The problem at this site is how to cover a partly greasy surface that is crowded with negative charge. The target is a DUF2384 domain-containing protein from Rhodanobacteraceae, possibly just one domain of it. Its largely helical site mixes methionine and tryptophan with aspartates and glutamates, whose carboxylates are costly to take out of water. All structures and effects described here are computed, not measured by experiment.

Target sequence: MNAIEEGVLSMHNSESFKHMGARLEELHAAREQAAFAAFSMLEERWNEFSDMLIIGLGDRTRAVWWMCTRQRSLEGKNAYQVIADGEQDRLWDVVEDLCGTQEC

Starting binder, a 79-residue miniprotein: SRMSREEFEELLRRMRERVEELARSEEDRRLFEEMERSLREKYAEKPNYLVILFHAAKLAREFSEEIRKALMEVVKEMA

Co-folded model of the target and the binder:
């Protein structure tokens, strides 16, 4: 393999990984936008819960991501899935228990 | 951290004041007596500060919108 062929292969691999990196960043941005939009809807529809979640976790950004994260205490669901299942009282109890285990 | 007895009694006092200002029926007063009883039971378990506030917020849901909003303001002020 001569130097020209190695240079062409290196350039091709760089372009492939650049495309894959850009695709992953695009999906990350879309997920972030959806996460914050969903939390804004939660704030409108269940203000008391979103306020207490922010208080319990310390800031709004942490609350935004907590809602989207699969939780062992929710049997592998995220909080939006629990709300969709109609189990809002269970969600409230889980967050209360979370706050009970934190050292302040 | 835990809620001190002074802080807990202040929480109850502020919430009682709001309910007394806004109550329109005996049911509103009875709901607060039940809330106070439940919060005292919860406080006796010696939970951390935020657990008391969460419990109060949960109980506030039983009230009418006007009283519920006033109670939530107290909870947020104590946070």
């Amino acid at each position: 393999m001569n130097a020209i062929e190695e240079g062409v292969l290196s350039m091709h691999n760089s372009e492939s990984f650049k495309h894959m990196g850009a695709r992953l960043e695009e999906l990350h941005a879309a997920r972030e936008q959806a996460a914050f939009a969903a939390f804004s809807m939660l704030e409108e529809r269940w203000n008391e819960f979103s306020d207490m979640l922010i208080i319990g976790l310390g800031d709004r950004t942490r609350a935004v991501w907590w809602m989207c994260t699969r939780q062992r205490s929710l049997e592998g669901k995220n909080a939006y899935q629990v709300i969709a299942d109609g189990e809002q009282d269970r969600l409230w109890d889980v967050v209360e228990d979370l706050c009970g285990t934190q050292e302040c | 951290s835990r809620m001190s007895r002074e802080e807990f009694e202040e929480l109850l006092r502020r919430m009682r004041e709001r309910v007394e200002e806004l109550a329109r029926s005996e049911e509103d007063r009875r709901l607060f007596e039940e809330m106070e009883r439940s919060l005292r039971e919860k406080y006796a378990e010696k939970p951390n500060y935020l657990v008391i506030l969460f419990h109060a917020a949960k109980l506030a849901r039983e009230f009418s919108e006007e009283i519920r909003k006033a109670l939530m303001e107290v909870v947020k002020e104590m946070a």

The binder's third and fourth helices make most of the starting interface. Their nonpolar side chains gather around the target's Met52, Trp92 and Cys99, while binder lysines and arginines pair with the surrounding acids. Each step modifies the best design so far and is compared with it.

The first change is M72Y, in the binder's fourth helix, where Met72 lies against the target's Glu48 and Met52. The calculation finds it about neutral, and it is not kept. The tyrosine retains Glu48 but loses Met52, while binder His55 gains a hydrogen bond to target Glu96, so loss and gain may cancel.

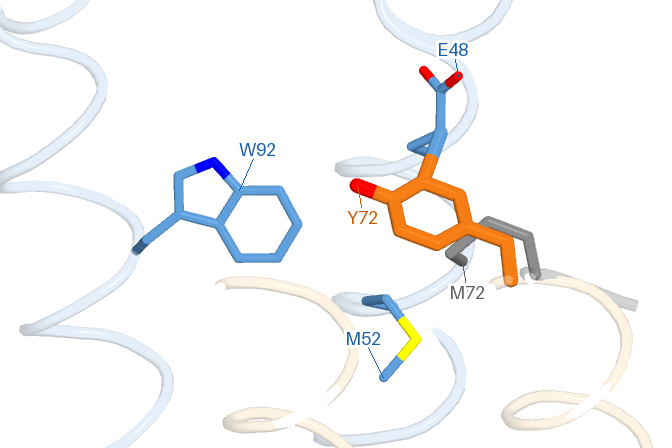
M72Y near target Glu48, Met52 and Trp92, with the old side chain in gray, the new one in orange and target residues in blue. Throughout, dashed lines are the polar contacts of just the one model drawn; only those that persist from model to model count as bonds in the text.

A57F enlarges a third-helix alanine that rests against the target's Met52 and Trp92. The change is computed to be unfavorable. Phenylalanine reaches only the same partners, and binder Met72 loses its contact with target Met52. Alanine probably fills the available space already, leaving a ring to crowd its neighbors.

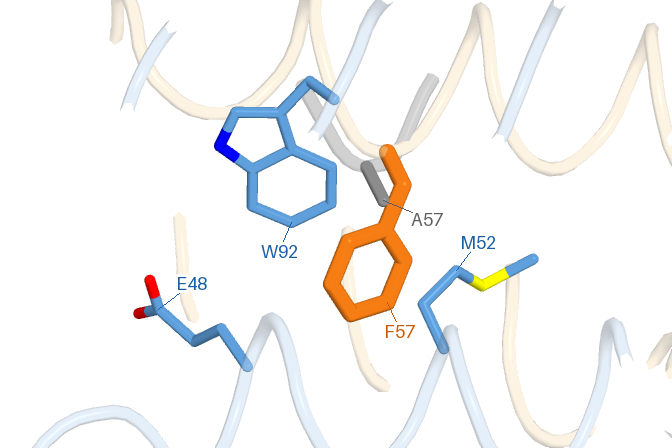
A57F beside target Glu48, Met52 and Trp92.

L53Y replaces a leucine in the same helix that only grazes the target's Met52. It is strongly disfavored by the calculation. The binder can no longer be placed reliably on the target, so there are no new contacts to interpret. The leucine may matter mainly to the binder's own packing.

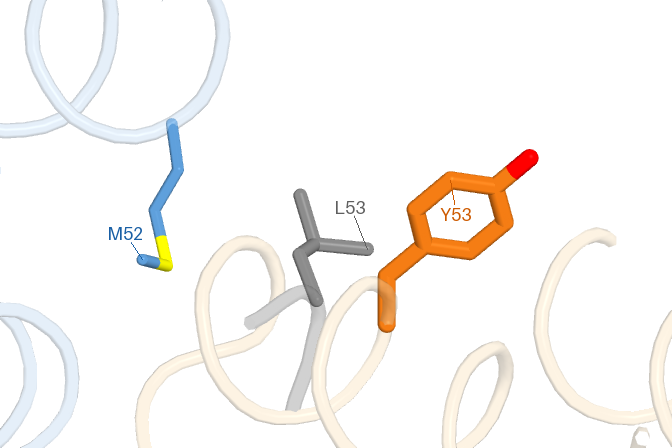
L53Y with target Met52.

F54V shrinks a third-helix residue whose ring spreads over the target's Met52, Gly56, Val95, Glu96 and Cys99. This is expected to enhance affinity, and the variant becomes the best design so far. Valine gives up Gly56 and Val95, keeps the others and adds target Trp92. Binder Leu50 now reaches target Cys99, and binder Asn48 moves its hydrogen bond from the backbone of Cys99 to that of Gly100. The smaller side chain seems to let the helix settle differently, enough to outweigh the loss of binder Lys58's salt bridge to target Asp93 and binder Met72's contact with Met52.

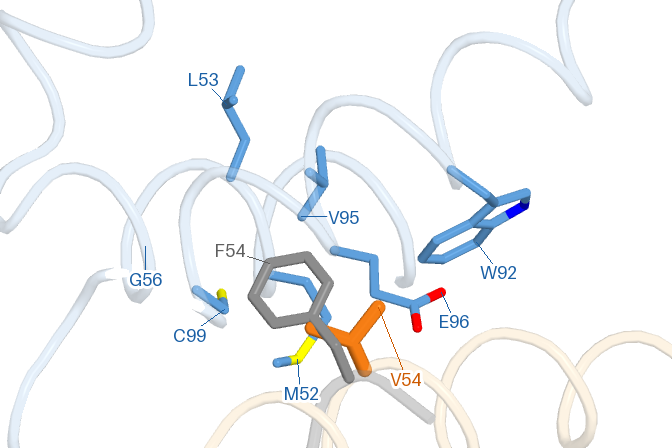
F54V among target Met52, Leu53, Gly56, Trp92, Val95, Glu96 and Cys99.

L53Y is tried again, now beside Val54, with the binder's leucine still just brushing target Met52. The change is computed to be highly unfavorable, again leaving no dependable binding arrangement. Trimming the neighboring residue apparently does not make room for tyrosine.

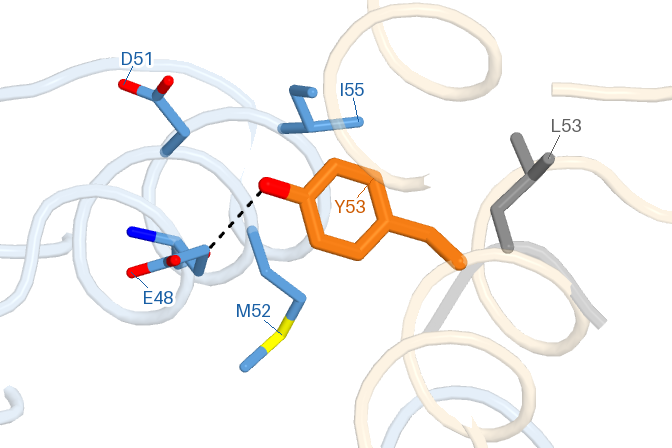
L53Y in the Val54 background, with target Glu48, Asp51, Met52 and Ile55.

L53F puts a ring without a hydroxyl in place of that same lightly touching leucine. The calculation strongly disfavors it, and the binder's position is once more uncertain. The hydroxyl therefore cannot be the whole problem, and the size or shape of an aromatic ring is the likelier cause.

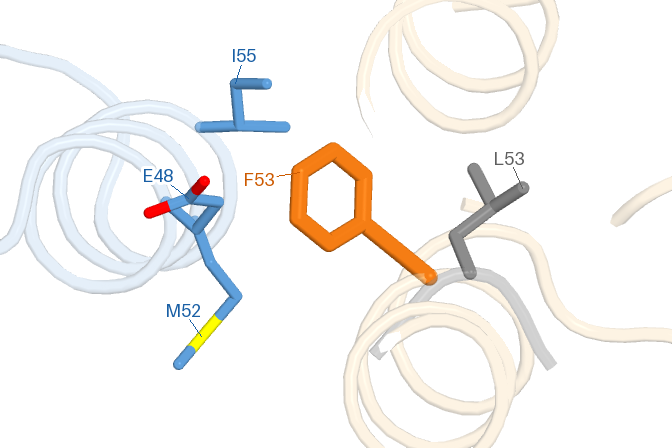
L53F with target Glu48, Met52 and Ile55.

H55R/M72F changes both main binding helices. At this point binder His55 has no consistent target contact, and Met72 touches only the target's Glu48. The pair is computed to be favorable and is carried forward. Arg55 lies along target Glu96 and forms a salt bridge with it, while Phe72 covers target Glu48, Asp51 and Met52. Binder Lys58 regains target Asp93 and binder Val75 regains Met52, though Asn48 and Leu50 of the binder let go of target Gly100 and Ile55, respectively. A cation beside an acid and a ring against methionine both make chemical sense, but their contributions cannot be separated.

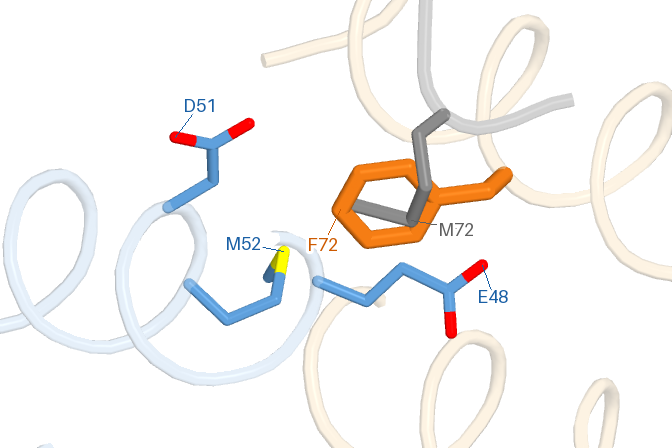
The M72F change with target Glu48, Asp51 and Met52.

A23V/M78R alters a loop alanine and a fourth-helix methionine of the binder, neither in regular contact with the target. The combination is expected to reduce affinity sharply, and no trustworthy complex emerges. Contacts do not explain this. Either change might disturb the binder's fold.

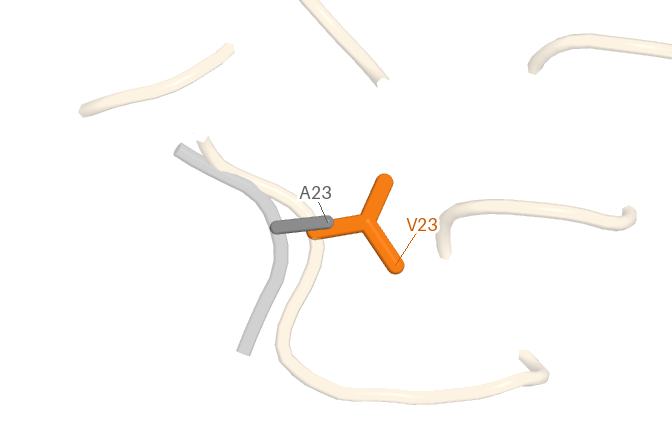
A23V, with no target residue close enough to draw.

S1F/R55K replaces the binder's N-terminal serine, which skims target Cys104, and the arginine paired with target Glu96. The calculation disfavors the pair. Phe1 makes only glancing contact with target Glu103 and Cys104, and Lys55 hardly reaches Glu96, losing the salt bridge. Binder Arg61 also leaves target Trp46. Arginine's longer reach and broad guanidinium plausibly suit Glu96 better, although the terminal change may share the blame.

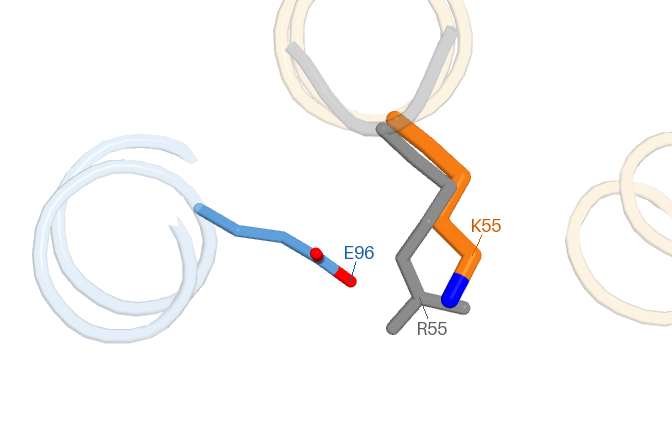
The R55K change with target Glu96.

K76R makes a similar exchange in the other direction, at a fourth-helix lysine salt-bridged to the target's Asp51. Predicted affinity is essentially unchanged, and the lysine stays. Arginine keeps the bridge and adds a hydrogen bond to target Asn47, which may be worth little where water can compete for it.

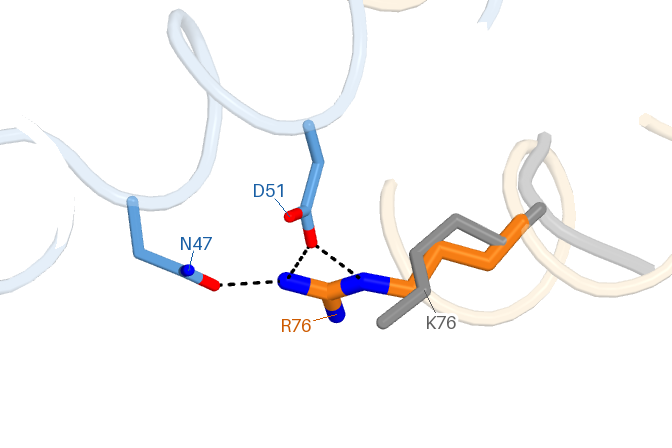
K76R with target Asn47 and Asp51.

K42Q removes the charge from a second-helix lysine that forms a salt bridge with the target's Glu96. It is expected to reduce affinity. Glutamine makes only marginal contact with that acid, and binder Arg61 slips off target Trp46. The missing charge pair is the simplest explanation, suggesting that Glu96 benefits from Lys42 even with Arg55 present.

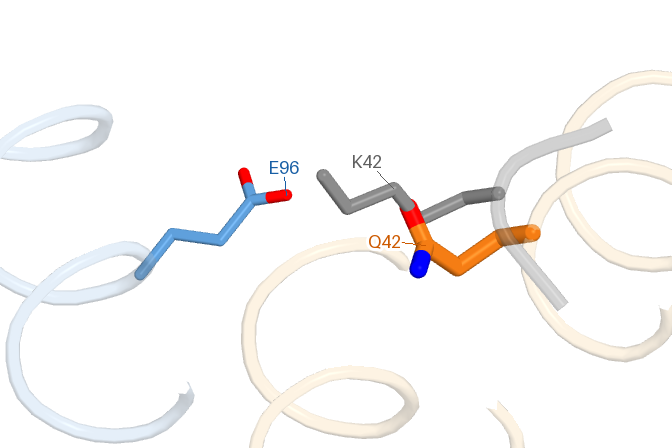
K42Q with target Glu96.

R61Q neutralizes a third-helix arginine that lies against the target's Trp46 and Trp92 and pairs with its Asp89. The change is favored by the calculation and gives a new best design so far. Glutamine keeps only Trp92. Elsewhere, binder Leu50 gains target Ile55 and Cys104, while binder Ala79 loses Ile55. The local contacts do not explain the gain, but perhaps the Asp89 bridge was worth little and a shorter residue lets the helix seat better around Leu50.

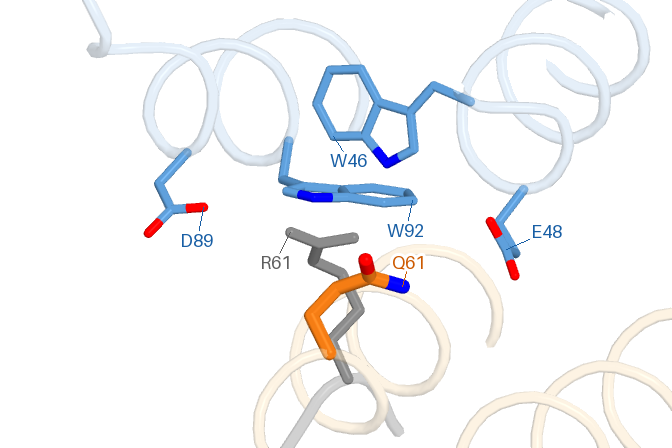
R61Q among target Trp46, Glu48, Asp89 and Trp92.

K69S shortens a fourth-helix lysine that has no lasting contact with the target. The computed effect is negligible, and the change is dropped. Serine makes no contact either, and a renewed touch between binder Val54 and target Trp92 brings no evident benefit.

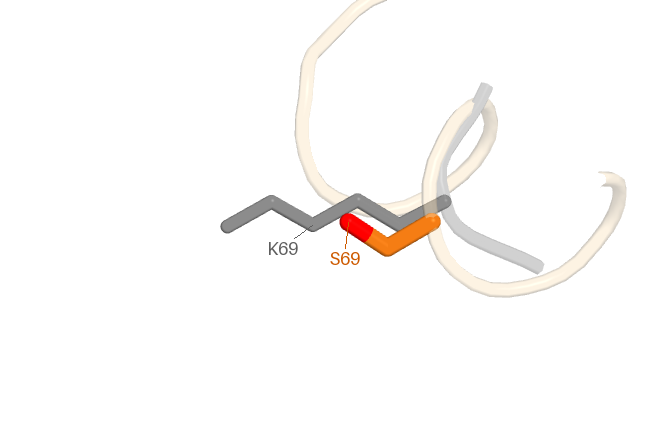
K69S, with no target residue within drawing range.

K46M replaces a binder loop lysine at the very edge of the target's Gly100. The calculation is indifferent, so lysine is retained. Methionine touches the glycine just as lightly, presumably burying too little surface to matter.

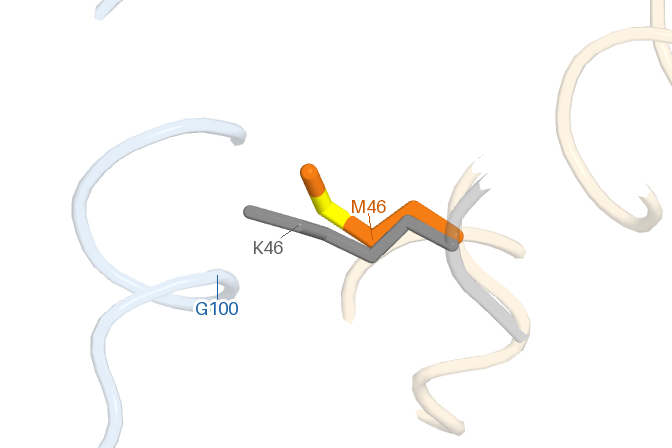
K46M with target Gly100.

A44E adds an acid to the binder's second helix, where the alanine makes no steady approach to the target. Affinity is expected to stay about the same, and the change is not adopted. The glutamate also stays clear of the target, which probably spares it repulsion from the acidic site.

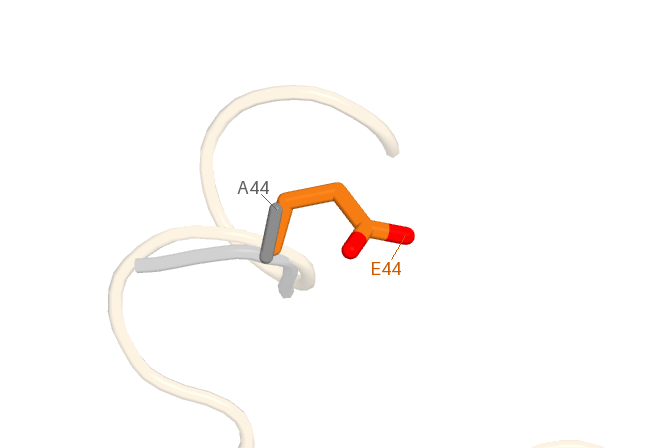
A44E, with no target residue near enough to show.

R68Q/F72Y changes two fourth-helix residues: Arg68, salt-bridged to the target's Glu48, and Phe72, which covers its Glu48, Asp51 and Met52. Together they are computed to be strongly unfavorable. Gln68 scarcely meets Glu48. Tyr72 hydrogen-bonds to Asp51 but leaves Met52, as does binder Val75, and new contacts from binder Val54 to target Trp92 and binder Lys58 to target Asp89 do not compensate. Tyrosine also missed Met52 in the first step, at no clear cost relative to methionine, so uncovering Met52 may not be the whole story. The lost salt bridge is an equally reasonable suspect.

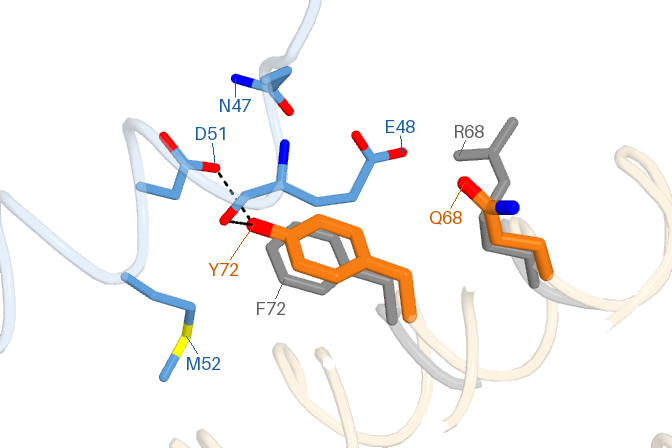
R68Q/F72Y with target Asn47, Glu48, Asp51 and Met52.

K58Q/K76L removes two binder lysines. Lys58 lies against the target's Trp92 and pairs with its Asp93, and Lys76 pairs with its Asp51. A large reduction in affinity is expected, and the complex is no longer predicted with confidence. Leaving acids unpartnered on both helices is a plausible cause, though neither change is tested alone.

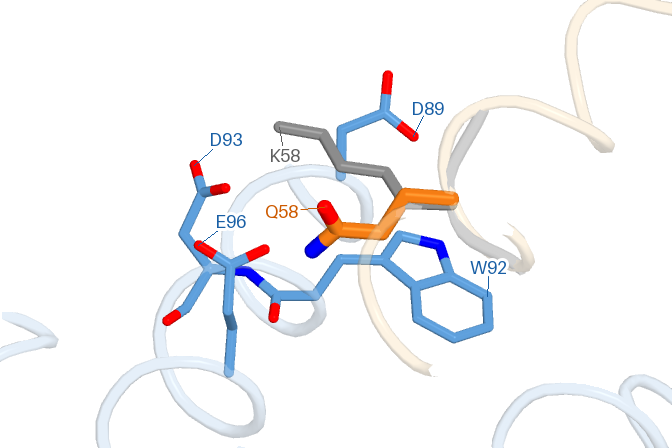
K58Q, with the variant laid onto the earlier design's pose, near target Asp89, Trp92, Asp93 and Glu96.

The best design overall carries F54V/H55R/R61Q/M72F. The calculation favors it over the start by a wide margin and models its interface with confidence.

Its sequence: SRMSREEFEELLRRMRERVEELARSEEDRRLFEEMERSLREKYAEKPNYLVILVRAAKLAQEFSEEIRKALFEVVKEMA

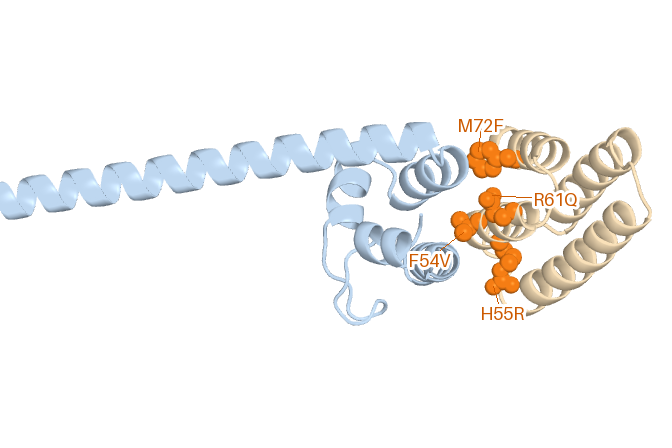
The whole final complex, with the target in pale blue, the binder in pale orange and the side chains that differ from the start as orange spheres.

For this target, the predictions favor a closely fitted nonpolar center bordered by selected positive charges. On the binder's third helix, that means small side chains, Val54 and Ala57, over the target's Met52, Val95 and Trp92, with Leu50 and Val51 extending the cover toward target Cys99. On the fourth helix, Phe72 and Val75 close over target Met52. Around them, the favored design pairs binder Lys42 and Arg55 with target Glu96, Lys58 with Asp93, Arg68 with Glu48, and either lysine or arginine at 76 with Asp51. Of these pairings, only Lys42's is tested by removing the charge alone. Not every acid needs a partner, since neutral glutamine at binder position 61 is preferred to an arginine reaching target Asp89.

The predictions argue against aromatic rings at binder positions 53, 54 and 57, and against stripping the other charge pairs. The substitutions tried at peripheral positions 44, 46 and 69 offer no computed gain, but A23V/M78R warns that residues without target contacts are not always free to change.